Student: The target is an archaeal transposase IS116/IS110/IS902 C-terminal domain-containing protein: MRLTTIPGVGHYLALLLVAEIGDVHRFPDAEKICSSMGIVPSVRQSGNHTVYGPITKEGSKWVRWALTQAVHAHVRYDTRLTRFYRRLAKAKGTQVATVATARKMLTVIYWMLKNQEPYRP

The starting minibinder is: MTIEELEELAKNVDLSDDNISEETLGYLFGFNKPGQRKEAKRLFKRAKKQGVSVEEMRLAALNFVEIIKAQ

Backbone model:
Amino acid sequence: MRLTTIPGVGHYLALLLVAEIGDVHRFPDAEKICSSMGIVPSVRQSGNHTVYGPITKEGSKWVRWALTQAVHAHVRYDTRLTRFYRRLAKAKGTQVATVATARKMLTVIYWMLKNQEPYRP
Amino acid sequence: MTIEELEELAKNVDLSDDNISEETLGYLFGFNKPGQRKEAKRLFKRAKKQGVSVEEMRLAALNFVEIIKAQ
């Protein structure tokens, strides 16, 4: 199965993901794979707002960087994921949108690997 | 290392060689700082174990060069 069928996902990110994920079945759900790679929302509480500290793990740093590059390349194509990115970027800014879109992209990757299905735009 | 030197390395290195140095793999896949080079070797070995071909690994190294050029 080839992850490169996702627009914006090139061979570098595909290699990183295959190497880091290994057997996808060791992850019970997409949230666990996202947290394992350090792709979690960082939420700051000031006054009445909740703050989660920054989540950074050395082993997942390259996956996070490569996913960010993949998101930027992906949003040149008109897909469901791109429309999600555009709405969120308008509402919350591009940095928030990039992280949220990277999470959705990794979730799609998880299901593609687990179900051995091609990308559906 | 310059981007041109990295691109030449990515095109020419013998990725079928299991004895490629940690330093070389670090440059090829962006793990080139002290303390990171062992991660490059780990990634290389795990990719091979997962069935990633030499051709796919070369395409990944070249794709990394393209990503760096775009920055």

Tutor: Every structure and effect on binding here comes from computation, not experiment.

Student: What does F29Y do?

Tutor: Predicted affinity holds about steady. Like Phe29, Tyr29 packs against the target's Tyr12 and Leu15 and hydrogen-bonds to Tyr12 through its own backbone. The added hydroxyl finds no partner.

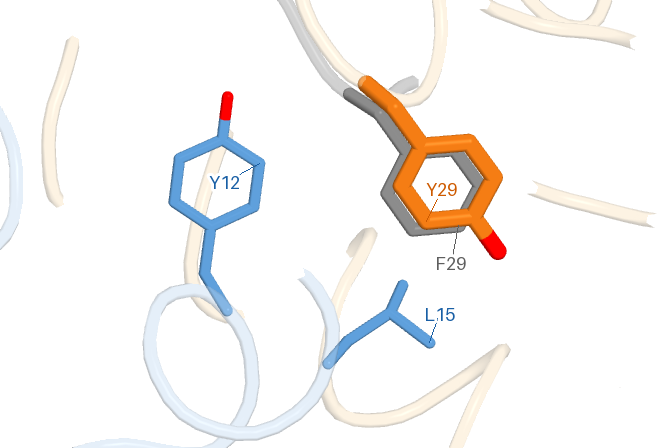
F29Y beside target Tyr12 and Leu15, with the old side chain gray, the new one orange and target residues blue. The close-ups each come from a single predicted structure, whose polar contacts are dashed; the description keeps to bonds found in a majority of the models.

Student: What about R42H?

Tutor: Binding is predicted to stay much the same. The binder's Arg42 forms a salt bridge with target Glu20, whereas His42 makes no lasting contact, so that bridge seems dispensable.

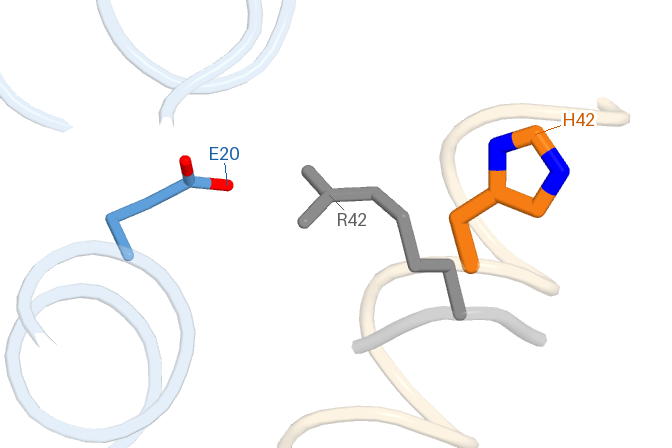
R42H with target Glu20.

Student: And G30L/R46Y/L59T together?

Tutor: Predicted affinity falls sharply, and the complex cannot be modelled reliably. In the parent sequence, Gly30 grazes target Trp62, Arg46 hydrogen-bonds to the backbone of target Ala19 and Glu20, and Leu59 rests on target His11. Crowding or lost contacts could be responsible, but no single substitution can be blamed.

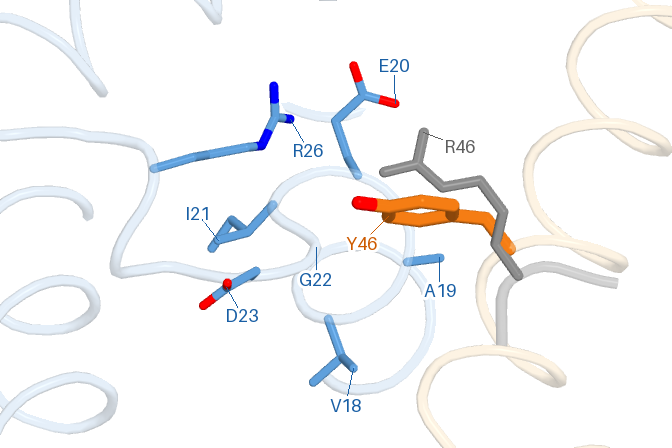
R46Y near target Ala19, Glu20 and Arg26.

Student: How does L43E fare?

Tutor: It is predicted to impair binding severely, leaving no dependable binding mode. Leu43, in the binder's third helix, lies against target Leu16 and Ala19. Glutamate probably suffers from bringing a charge onto that nonpolar patch, close to the target's acidic Glu20.

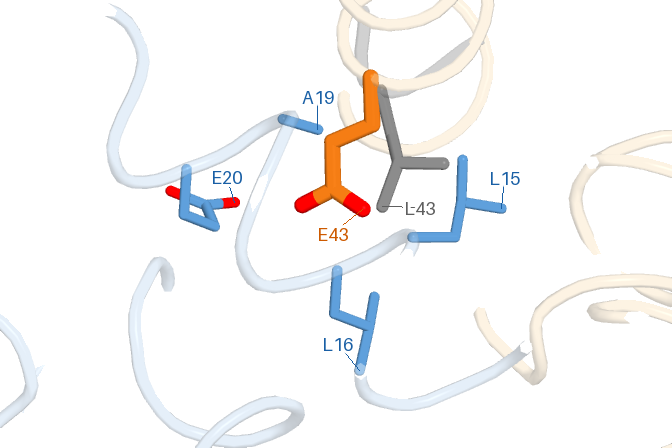
L43E laid onto the parent's pose, with target Leu15, Leu16, Ala19 and Glu20.

Student: What happens with N63F?

Tutor: Predicted affinity drops steeply, and the binder's placement becomes uncertain. Asn63, in its fourth helix, hydrogen-bonds to the backbone of target His11 and Tyr12. A phenyl ring cannot make those bonds and may be too bulky there.

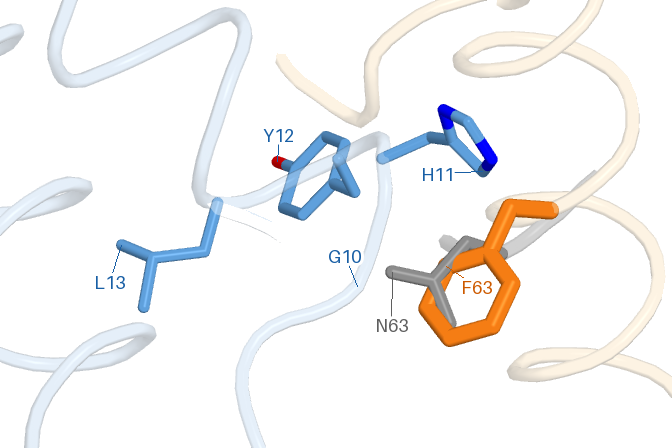
N63F with target Gly10, His11 and Tyr12.

Student: And N63E at the same position?

Tutor: There is little change in predicted affinity. Glu63 keeps both backbone bonds and adds a hydrogen bond to target His11, while the binder's Leu43 and Ile67 each give up some packing. The site appears to want a hydrogen-bond acceptor, whether amide or carboxylate.

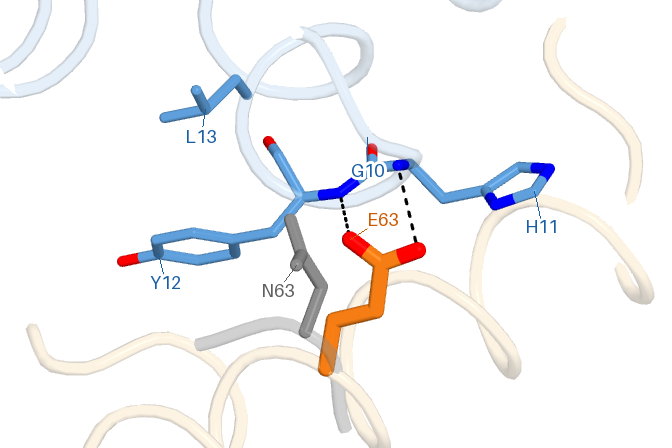
N63E with target Gly10, His11 and Tyr12.

Student: What does F31Y do?

Tutor: It is predicted to improve binding, and this mutant becomes the parent sequence. Phe31, in a binder loop, touches target Leu16 and Trp62. Tyr31 stays on Leu16, trades Trp62 for Gly59 and hydrogen-bonds to Glu20, so this hydroxyl has a partner, which plausibly explains the gain. The binder's Lys33 also forms a salt bridge with target Glu58, and its Phe64 reaches Trp62.

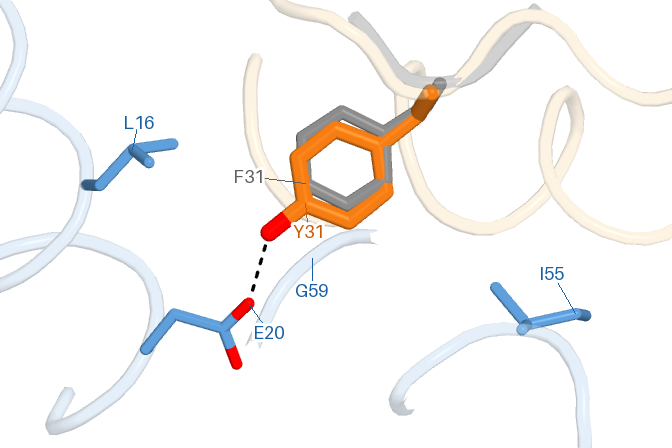
F31Y, the old binder laid onto the new pose, with target Leu16, Glu20 and Gly59.

Student: What about N63E alongside Tyr31?

Tutor: Predicted binding is essentially unchanged, so Asn63 stays. Glu63 packs on target Gly10 and His11 instead of Tyr12, but makes the same backbone hydrogen bonds.

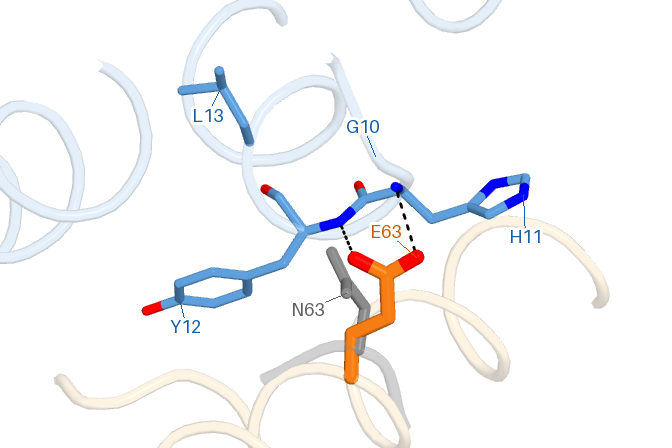
N63E in the Tyr31 binder, with target Gly10, His11 and Tyr12.

Student: And F29K?

Tutor: A large fall in affinity is predicted. Lys29 loses the hold that Phe29 has on target Tyr12 and Leu15, the binder shifts, and its Tyr31 leaves target Leu16 and Gly59. A flexible, charged side chain seems a poor replacement for a ring on this hydrophobic surface.

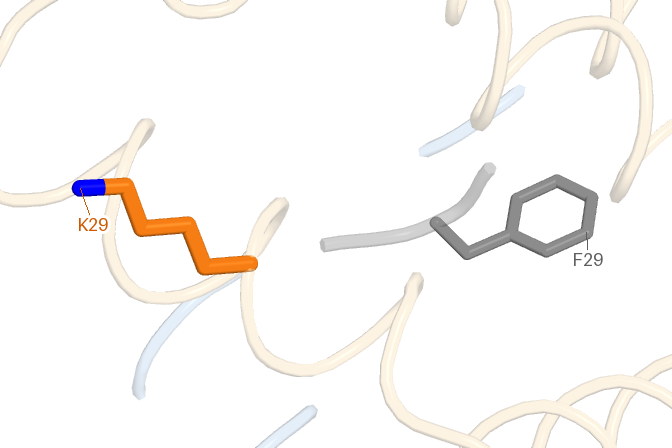
F29K, the old binder laid onto the new pose, with no target residue near enough to draw.

Student: How does K33Y/Q36H/E39V fare?

Tutor: This mutant is predicted to impair binding. Tyr33 loses Lys33's packing and salt bridge with target Glu58. His36 touches Glu58 as Gln36 does, and Val39 joins it, removing Glu39's charge from near target Glu20. The binder's Tyr31 also loses its bond to Glu20, and its Phe64 and Ile67 leave target Trp62. Those losses may matter, but the substitutions' effects cannot be separated.

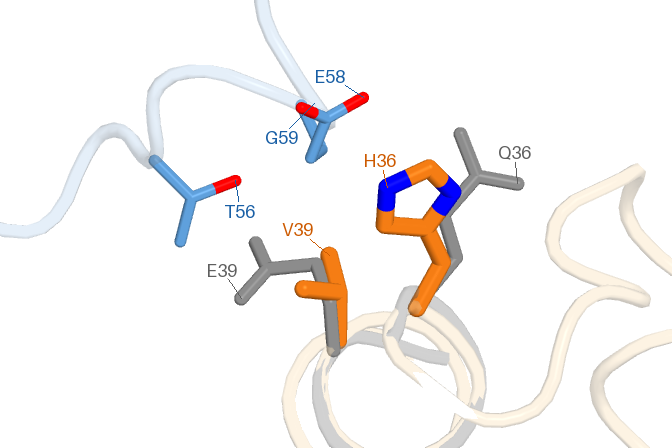
E39V and Q36H, the old binder laid onto the new pose, with target Thr56, Glu58 and Gly59.

Student: What about N32D/V52I/N63E?

Tutor: Predicted affinity rises, making this the parent sequence. Binder position 32 has no stable contact before or after. Ile52 covers target Leu15 and Val18 as Val52 does, perhaps more fully, and Glu63 preserves the backbone bonds. The binder's Ala60 gains target Tyr12, while Lys33 loses its salt bridge. Since N63E alone is neutral, the other substitutions probably contribute, though the contacts do not show how.

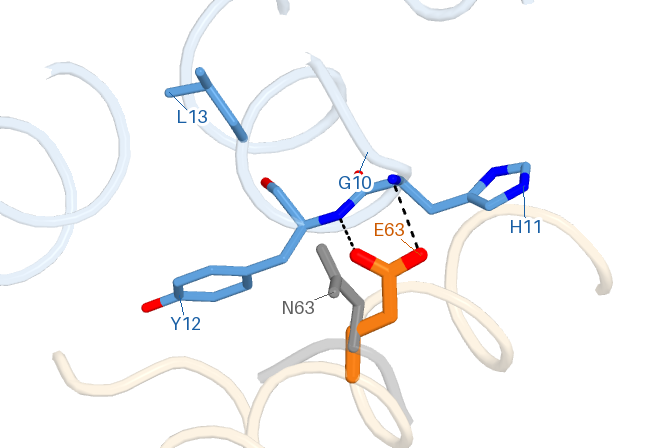
N63E within the triple mutant, with target Gly10, His11 and Tyr12.

Student: And R46M?

Tutor: Predicted affinity hardly moves, and Arg46 is kept. Met46 still packs on target Ala19 and Gly22. It gives up arginine's backbone hydrogen bonds but also removes a positive charge near target Arg26, and those effects may cancel.

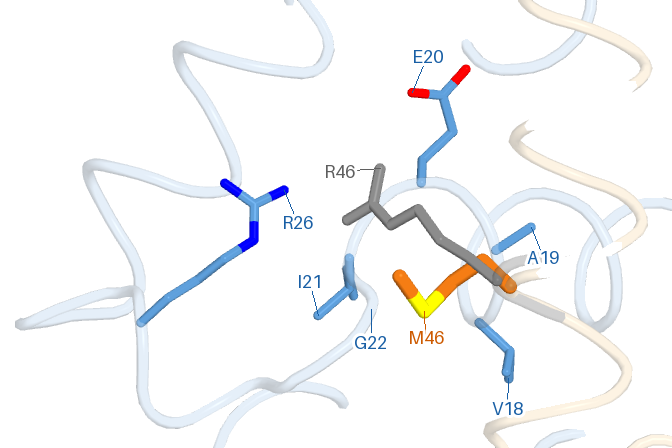
R46M with target Ala19, Glu20, Gly22 and Arg26.

Student: What does Q36S/R46I/F64M do?

Tutor: It is predicted to impair binding greatly. Gln36 only brushes target Gly59 and Ser60, whereas Ser36 touches Trp62. Ile46 keeps target Ala19 but loses Gly22 and the backbone bonds. Met64 keeps target Tyr12 but loses Trp62, as does the binder's Ile68 lose Trp62. Thinner packing is a possible cause, though this mutant cannot single out one substitution.

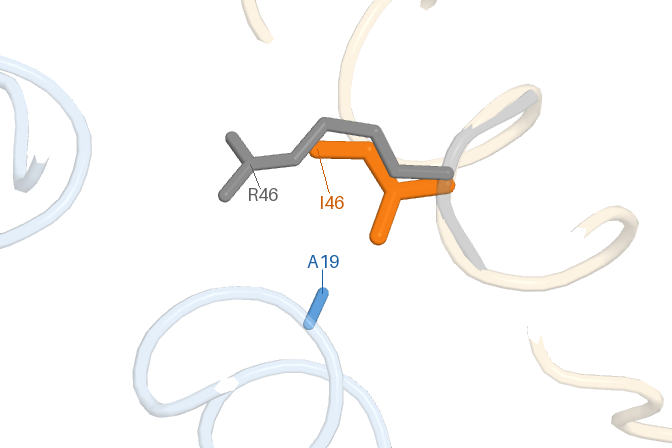
R46I, the old binder laid onto the new pose, with target Ala19.

Student: How about I52L?

Tutor: Predicted affinity falls. Leu52 retains target Leu15 and Val18 and even adds Met1, while the binder's Met57 gains Leu15, so the contacts do not explain it. Perhaps this loop position prefers the beta-branched shape of valine and isoleucine.

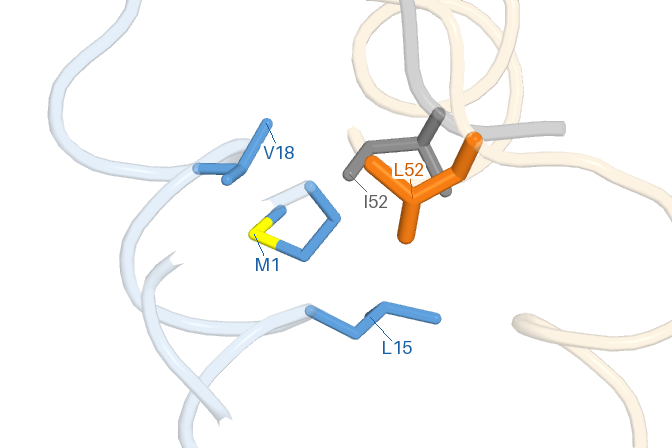
I52L with target Met1, Leu15 and Val18.

Student: And F29G?

Tutor: Predicted binding weakens dramatically. With no side chain, Gly29 merely skims target Tyr12 and Trp62. The binder shifts, its Tyr31 loses target Leu16 and Glu20, and new hydrogen bonds from its Gln36 to Tyr12 and Trp62 do not compensate. Together with the tyrosine and lysine mutants, this suggests that a ring at position 29 anchors the binder.

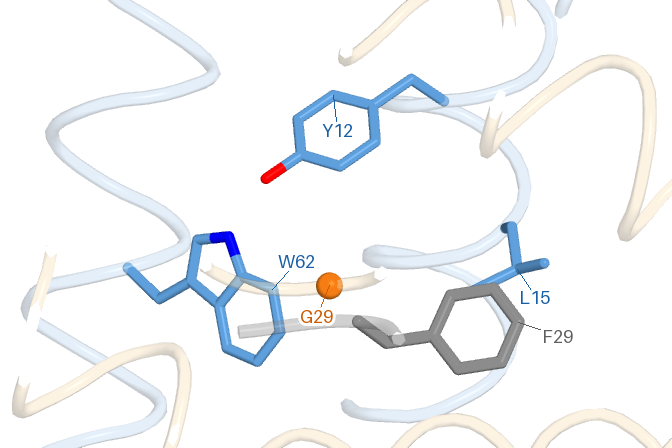
F29G with target Tyr12, Leu15 and Trp62.

Student: What about Q36S by itself?

Tutor: It is predicted to improve binding, and is carried forward. Where Gln36 makes only glancing contact, Ser36 packs on target Glu58. The binder's Tyr31 also reaches Glu58 and its Gln50 hydrogen-bonds to the backbone of target Gly22, although its Asp32 now sits near Glu58's like charge. The smaller side chain may let the surfaces settle closer. The earlier triple mutant's loss therefore probably involves R46I, F64M or both.

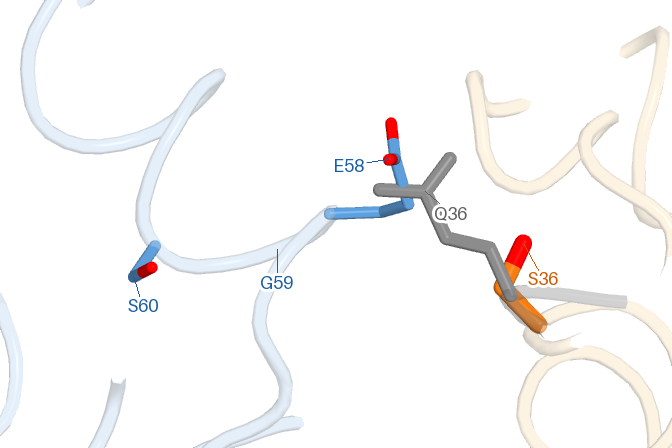
Q36S with target Glu58, Gly59 and Ser60.

Student: Which design is best overall?

Tutor: That mutant, F31Y/N32D/Q36S/V52I/N63E relative to the start, has a confidently modelled interface and far higher predicted affinity than the starting design: MTIEELEELAKNVDLSDDNISEETLGYLFGYDKPGSRKEAKRLFKRAKKQGISVEEMRLAALEFVEIIKAQ

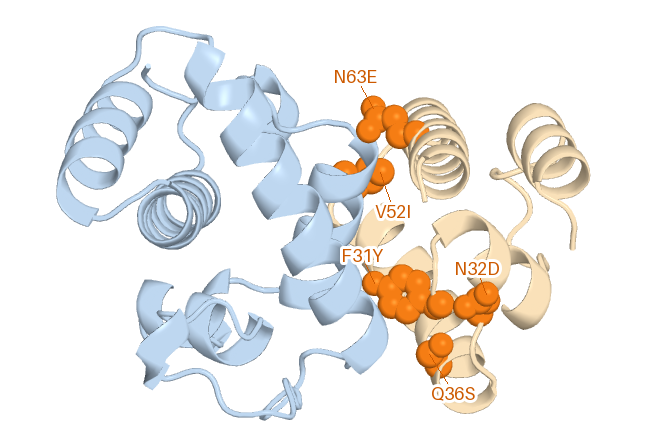
The whole final complex, target pale blue and binder pale orange, with side chains that differ from the start as orange spheres.

Student: So what does this target want from a binder?

Tutor: The predictions favor nonpolar cover for the target's Tyr12, Leu15, Leu16, Val18 and Ala19. On the binder, that means an aromatic ring at 29, leucine at 43 and a beta-branched residue at 52, with Phe64, Ile67 and Ile68 gathered on target Trp62. They also favor well-placed polar groups: tyrosine at 31 to reach target Glu20, asparagine or glutamate at 63 for the backbone of target His11 and Tyr12, and a small serine at 36 beside target Glu58. Position 46 accepts long, unbranched arginine or methionine, and the salt bridge from 42 looks optional. They disfavor lysine or glycine at 29, glutamate at 43, leucine at 52 and phenylalanine at 63.